Shaping a nanobody against a PRD domain-containing protein

A cysteine lies among valine, leucine and phenylalanine side chains in the mostly helical site considered here, which also holds several charged residues. The target is a PRD domain-containing protein from Atopobiaceae, possibly a single domain of it, and the binder is a nanobody. All structures and binding outcomes below are predictions, with no laboratory measurement behind them.

Target sequence: MERDELDERIEVLRSCGFVDDAQARELEGMAEALVRECGVSRESEVLATLVTHVAAALRRVREGEPITPLAPETLQDVRESPVYEEALRIQRELLDIISTELPDAEKDFVLVHVGGLLLSQANE

Starting nanobody: QVQLQESGGGLVQSGGSLRLSCAASRNLGDLLWAGWYRQAPGNQRELVASITSGGTTDYVDSVKGRFTISRDIAENTVYLQMNSLNPEDTAVYYCKGFWKEGGDPDFYWGKGTQVTVSS

Here is the predicted structure of the unmutated complex.
């Protein structure tokens, strides 16, 4: 009953079979790391969206469903972003929390989402 | 992207019944999870009933035996049947859904419908 909205979102993902128990714990750890590293509120919609996207990546790997890689232009925009080096550092920390080895296309999506989260905080 | 629209709220006397509807713009065949939330003034929004694609339902204790969540795939609608209403059920009720996605799954909220239970 005292679960916050982000914890509830992760529990919904687990309850409907979108992620398993171990993955739910990894997502919780990832959210905690993002709150600590980026200073985002646990009530941030950008954080909730990132958590959901990582859950989708884990599901795609589990089910053998590759995603289309990001367009080269999008990746170049990320590399030119003022938050790029920080986003890379945080992405690596998140990937260490997640036991599933993500393919490069999924790692790139995580990087873009971390960059987006960092930019959302920089806008005040 | 999915739009959800609640209806069926209103003013009802204690002991009465209401049926809330949540019409979805996307096929319910891809729905993995739906929930009904409520928020009374000054309180946090709370999940009161949920249903998974497999048909498993869950309810908070305060509504068990009185509320029933269901879905109708042909009508693209999720329902909340509320019986034996009491003033503590007064709140804005929101529908929330999670759809299976071939690329970018997400959660969607309705705009809410007011339920007011008078004594």
């Amino acid at each position: 009953m005292e679960r916050d909205e982000l914890d509830e979102r992760i529990e919904v993902l687990r309850s409907c079979g979108f992620v398993d128990d171990a993955q739910a714990r990894e997502l919780e750890g990832m959210a905690e790391a993002l709150v600590r590293e980026c200073g985002v509120s646990r009530e941030s919609e950008v954080l909730a969206t990132l958590v959901t996207h990582v859950a989708a990546a884990l599901r795609r790997v589990r089910e053998g469903e590759p995603i289309t890689p990001l367009a080269p232009e999008t990746l170049q925009d990320v590399r030119e972003s003022p938050v790029y080096e920080e986003a890379l550092r945080i992405q690596r920390e998140l990937l260490d929390i997640i036991s599933t080895e993500l393919p490069d296309a999924e790692k790139d999506f995580v990087l873009v989402h971390v960059g987006g989260l960092l930019l959302s905080q920089a806008n005040e | 992207q999915v739009q959800l629209q609640e209806s069926g709220g209103g003013l009802v006397q204690s002991g009465g019944s209401l049926r809330l509807s949540c019409a979805a713009s996307r096929n319910l065949g891809d729905l993995l999870w739906a929930g009904w939330y409520r928020q009374a003034p000054g309180n946090q929004r709370e999940l009161v009933a949920s249903i998974t694609s497999g048909g498993t339902t869950d309810y908070v204790d305060s509504v068990k035996g009185r509320f029933t969540i269901s879905r109708d795939i042909a009508e693209n609608t999720v329902y909340l049947q509320m019986n034996s209403l009491n003033p503590e059920d007064t709140a804005v009720y929101y529908c929330k859904g999670f759809w299976k996605e071939g690329g970018d799954p997400d959660f969607y909220w309705g705009k809410g419908t007011q339920v007011t239970v008078s004594s």

Residues are numbered sequentially along each chain, without an antibody scheme. At the start, the nanobody's L32, W33, F98, P105 and F107 cover the target's nonpolar patch of V12, L13, C16 and F18. Nearby, its Y37, G103, D104 and D106 make polar contacts with the target's E8, R60, H53 and R9, respectively. Each variant is built on and compared with the baseline, the best design so far.

The mutation W33F, in CDR1, comes out behind in the prediction. Phenylalanine rests on the target's V12 and C16 as tryptophan does, so the contacts alone do not explain the loss. The smaller ring may cover them less fully.

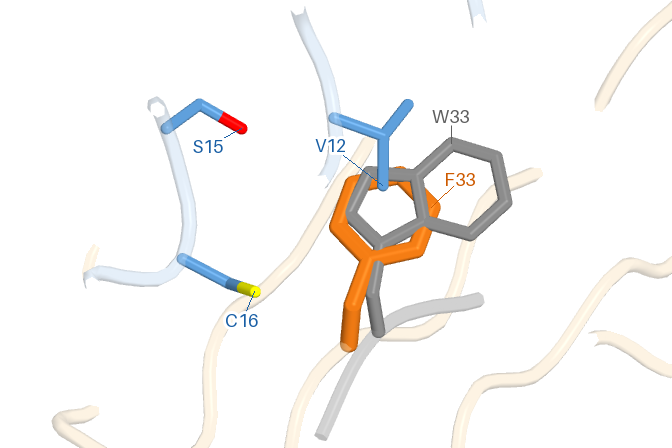
W33F is shown near the target's V12, S15 and C16, with the old side chain gray, the new one orange and target residues blue. Throughout, dashed lines are the polar contacts of just the one model drawn; only those that persist from model to model count as bonds in the text.

Combining G29S and W33Y in CDR1 with K100R in CDR3 gives a poorer predicted binder. Tyrosine keeps the target's V12 but loses C16. Position 29 makes no lasting contact in either form, and R100 leaves the like charge of the target's R59 without finding a partner. The lost packing is a plausible cause, though this variant cannot separate the mutations.

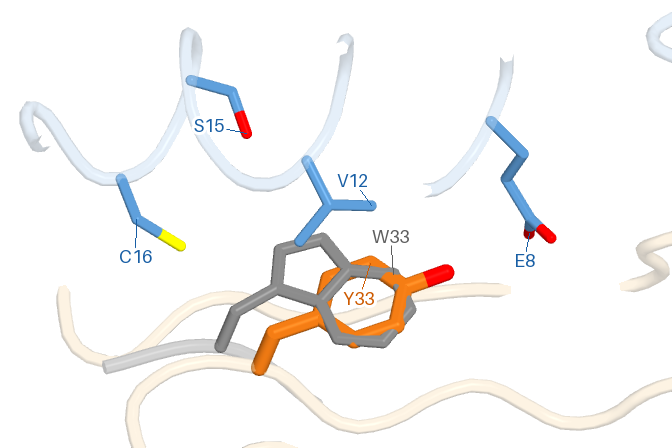
W33Y is shown with the target's E8, V12, S15 and C16.

With G103L, P105V and F107R together in CDR3, predicted affinity is far lower. The model cannot place this variant reliably, so only the old contacts offer clues. P105 lies against the target's F18 and A56, and F107 against R9, V12 and L13. Removing proline may loosen the loop, while arginine would bring a positive charge beside the target's R9.

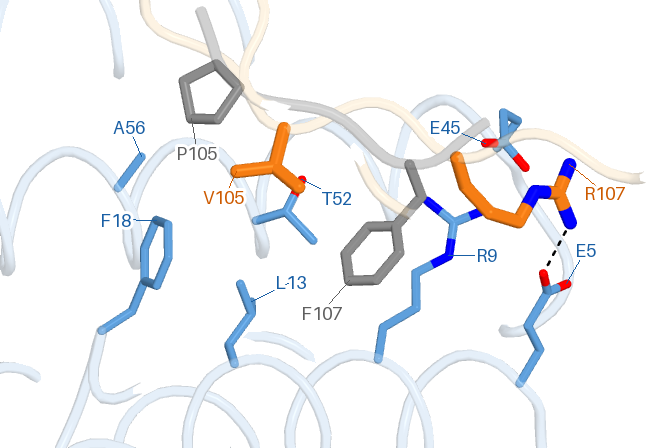
F107R and P105V are shown among target residues including R9, L13, F18 and A56.

D106Y, also in CDR3, is much less likely to bind, by the model. The baseline aspartate forms a salt bridge with the target's R9, which a neutral tyrosine cannot do. No dependable complex emerges, and either the lost charge or the added bulk could be responsible.

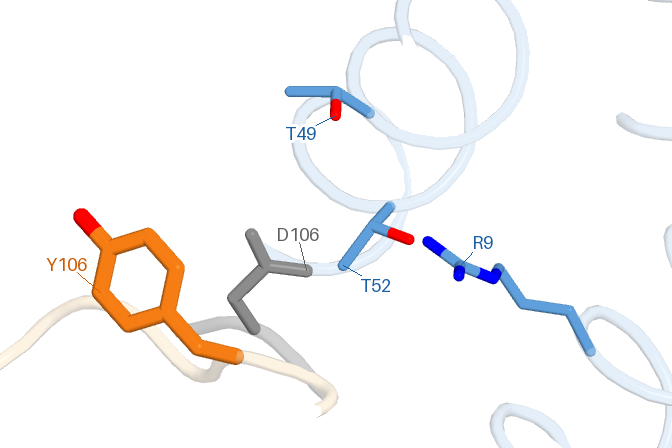
D106Y is shown with the target's R9, T49 and T52.

The CDR3 mutation F98Y falls far behind in the prediction. Phenylalanine sits on the target's L13, C16 and F18, whereas the variant has no trustworthy binding orientation. Tyrosine adds only a hydroxyl, which suggests that this nonpolar spot has little tolerance for extra length or a buried polar group.

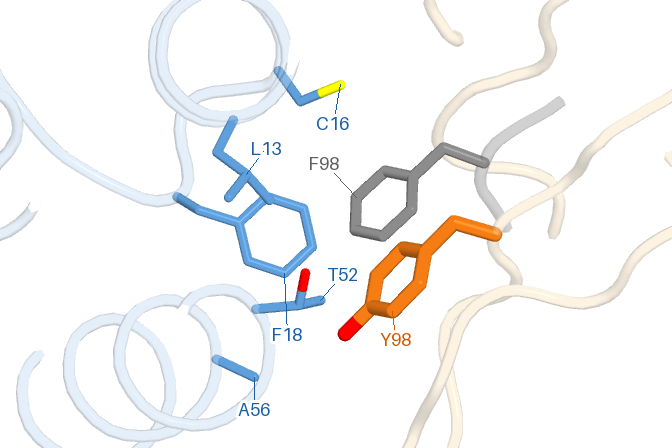
F98Y is shown with the target's L13, C16, F18, T52 and A56.

G103L alone leaves predicted affinity about unchanged. The backbone hydrogen bond to the target's R60 survives, and leucine adds packing against its H53, I67 and F109. Elsewhere, the nanobody's P105 trades the target's A56 for T52, and F107 loses L13, so gains and losses may cancel. The earlier triple variant therefore probably suffers from P105V, F107R or the combination.

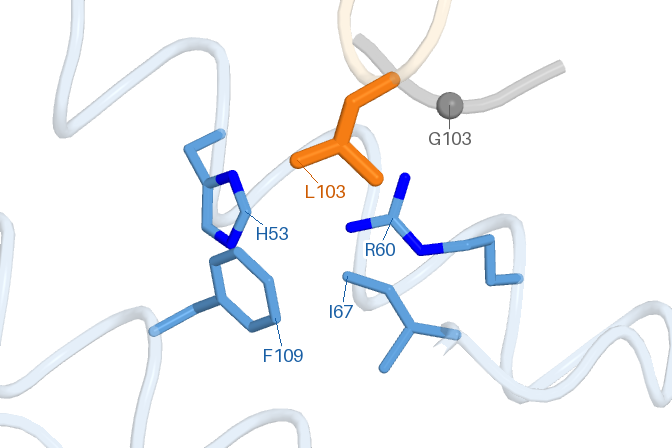
G103L is shown with the target's H53, R60, I67 and F109.

F98R makes a much poorer predicted binder. The model again finds no reliable arrangement to replace the ring's contacts with the target's L13, C16 and F18. Burying a charge is costly, and this result and F98Y together suggest that position 98 needs a nonpolar side chain.

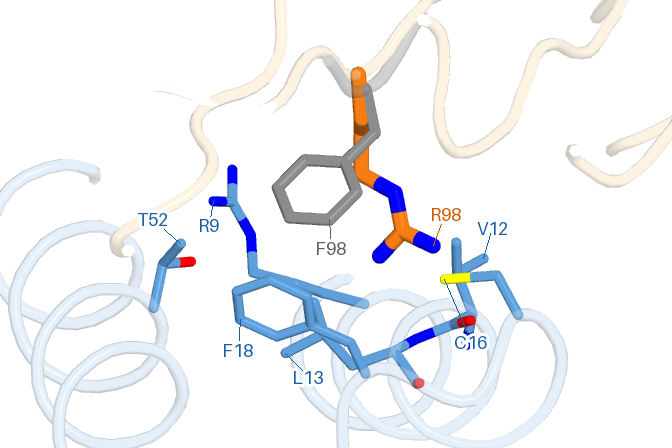
F98R is laid onto the baseline's pose beside the target's R9, V12, L13, C16, F18 and T52.

D104L, in CDR3, comes out roughly level in the prediction. Aspartate lies against the target's H53 and hydrogen bonds to it, while leucine only grazes the target's F109. The H53 interaction thus appears dispensable in this baseline.

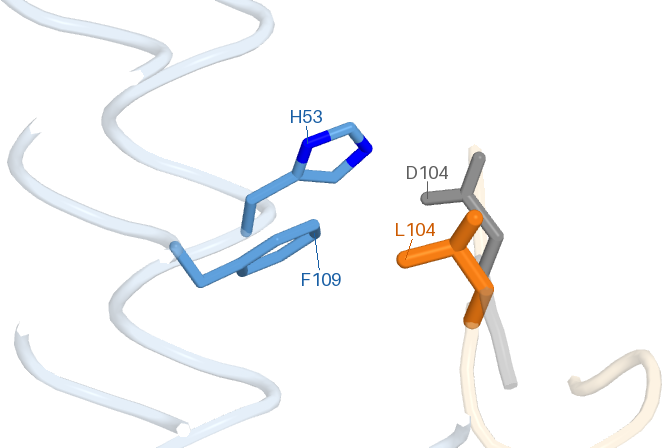
D104L is shown with the target's H53 and F109.

K96R, at the base of CDR3, is about as likely to bind as the baseline, by the model. Lysine just brushes the target's E8. Arginine forms a salt bridge with the target's E5 but also approaches its R9, so repulsion may offset the attraction.

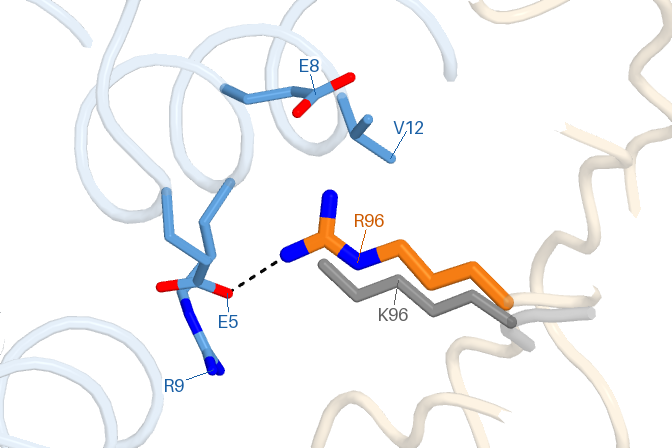
K96R is shown with the target's E5, E8, R9 and V12.

W33Y on its own lowers predicted affinity. Tyrosine again holds the target's V12 and loses C16, which could account for the earlier result with G29S and K100R. Both smaller aromatics fall short, suggesting that the breadth of tryptophan matters. The starting design remains the baseline.

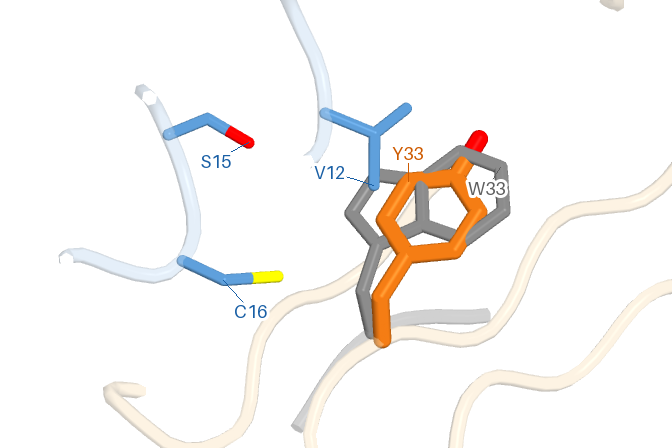
W33Y is shown with the target's V12, S15 and C16.

F107W, in CDR3, comes out ahead in the prediction and becomes the baseline. Tryptophan keeps the packing on the target's R9 and V12, gives up L13, and hydrogen bonds to the target's T52, which a phenylalanine ring cannot do. The whole nanobody also shifts. Its K96 forms a salt bridge with the target's E5, and framework L47 replaces Y37 in lying against E8. Its F98 exchanges the target's F18 for V12, and P105 leaves A56. The benefit may come from both the new bond and the new seating.

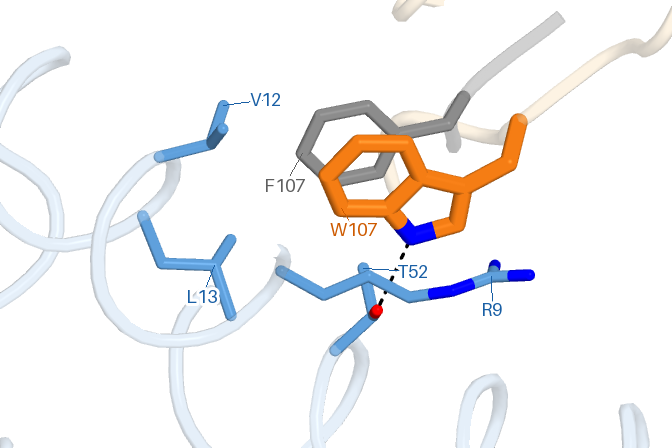
F107W is shown with the target's R9, V12, L13 and T52.

Adding L32I in CDR1 yields a poorer predicted binder. Both isomers touch the target's F18, but isoleucine branches closer to the backbone, and contacts change elsewhere. The nanobody's W33, Y37 and F98 gain packing on the target's C16, E8 and F18, while L47, F98 and D104 lose it on E8, V12 and H53. This resembles a partial return to the earlier seating, which may explain the setback.

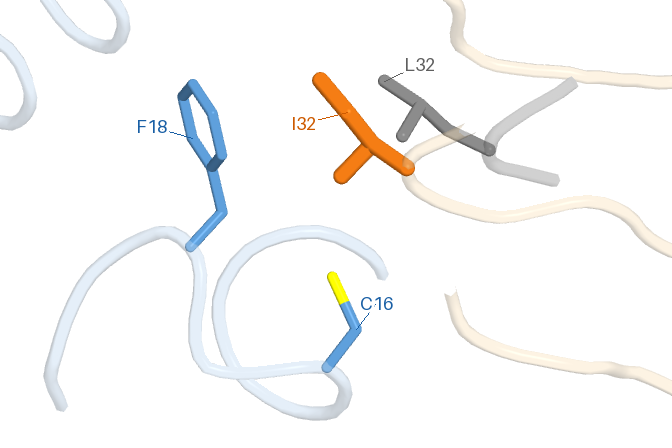
L32I is shown with the target's C16 and F18.

Predicted affinity is higher with G103N, which joins F107W in the baseline. In the shifted complex, glycine has no stable contact with the target. Asparagine restores the backbone hydrogen bond to the target's R60 and rests against I67. Being less flexible than glycine, it may also steady the loop.

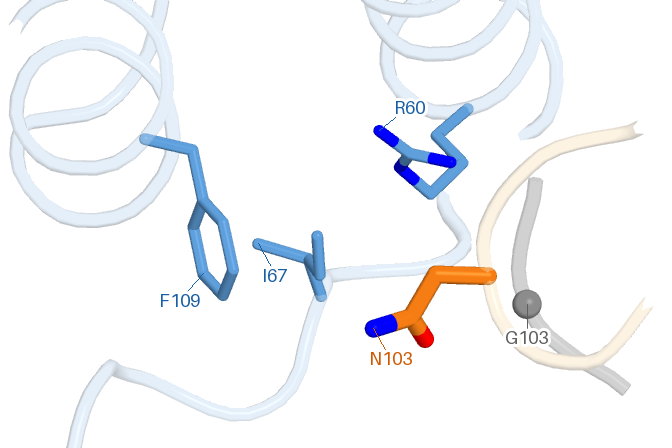
G103N is shown with the target's R60, I67 and F109.

A variant with T56S in CDR2 and F98L and D106N in CDR3 is about even with the baseline in the prediction, and is not kept. The nanobody's position 56 has no persistent contact either way. Leucine only skims the target's V12, L13, C16 and T52, where phenylalanine packs, and position 106 swaps a faint contact with the target's T49 for one with H53. The nanobody's P105 and W107 gain packing on the target's A56 and T52, while L47, N103 and D104 lose it on E8, I67 and A56, perhaps an even trade.

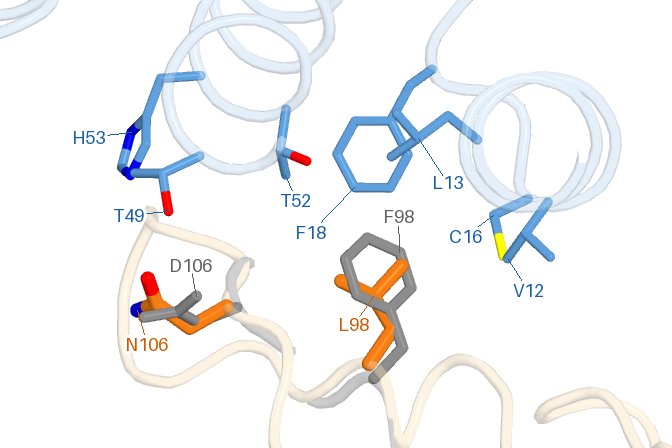
F98L and D106N are shown with the target's V12, L13, C16, F18, T49, T52 and H53.

G29S alone makes no appreciable difference to predicted affinity, and the baseline stands. This fits a CDR1 position where neither glycine nor serine consistently reaches the target.

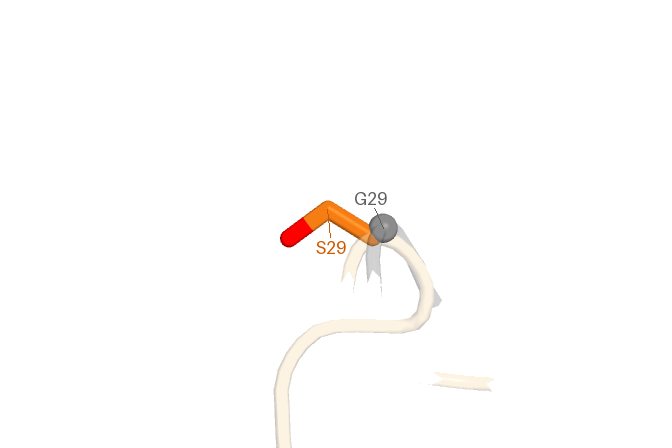
G29S is shown with no target residue close enough to draw.

Together, G29S, F98L and D106N give a better predicted binder, and all are kept. Position 29 still has no steady partner. L98 lightly touches the target's V12, L13 and C16 in place of phenylalanine's fuller packing, N106 loses the faint contact with T49, and W107 gains the target's L13. A smaller nonpolar residue at 98 may let the tryptophan settle. D106 no longer bridges to the target's R9 in the baseline, which may make its charge expendable. Yet G29S alone changes little, as do the other two mutations alongside T56S, so no single mutation earns the credit, and the contacts do not fully explain the gain.

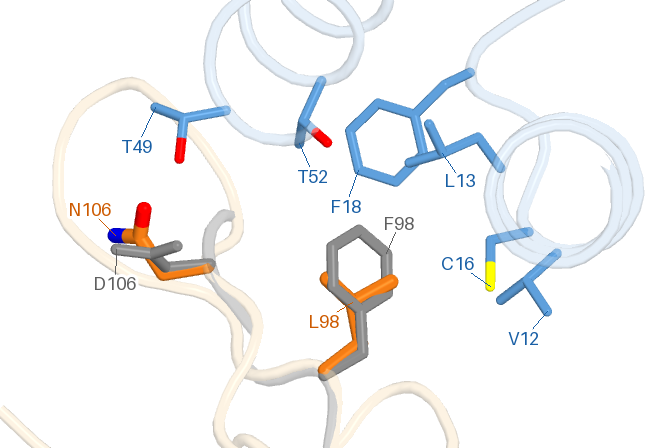
F98L and D106N are shown with the target's V12, L13, C16, F18, T49 and T52.

The best design overall carries G29S, F98L, G103N, D106N and F107W. It comes out far ahead of the start in the prediction, and its interface is modelled with confidence.

Final nanobody: QVQLQESGGGLVQSGGSLRLSCAASRNLSDLLWAGWYRQAPGNQRELVASITSGGTTDYVDSVKGRFTISRDIAENTVYLQMNSLNPEDTAVYYCKGLWKEGNDPNWYWGKGTQVTVSS

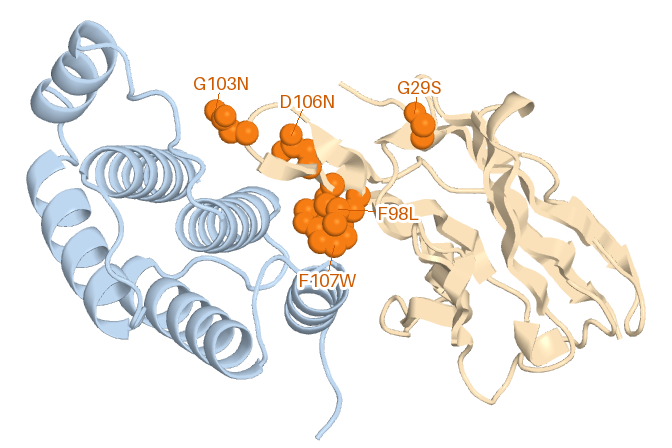
The final complex is shown with the target pale blue, the nanobody pale orange and the side chains that differ from the start as orange spheres.

For this target, the predictions favor nonpolar cover for its hydrophobic patch, surrounded by polar contacts. On the nanobody, that means tryptophan at 107 to span the target's R9, V12 and L13 and bond to T52, tryptophan at 33 over V12, and L32 and P105 against F18. Asparagine at 103 suits the target's R60 and I67. In the final model, the nanobody's Y37 and K96 pair with the target's E8 and E5, its D104 with H53 and R60, and its framework W109 with E5 and E45. Position 98 accepts phenylalanine or, alongside the accompanying mutations, leucine. The predictions disfavor polar or charged groups at 98, smaller aromatics at 33, isoleucine at 32 and tyrosine at 106, though each was tested in only one baseline.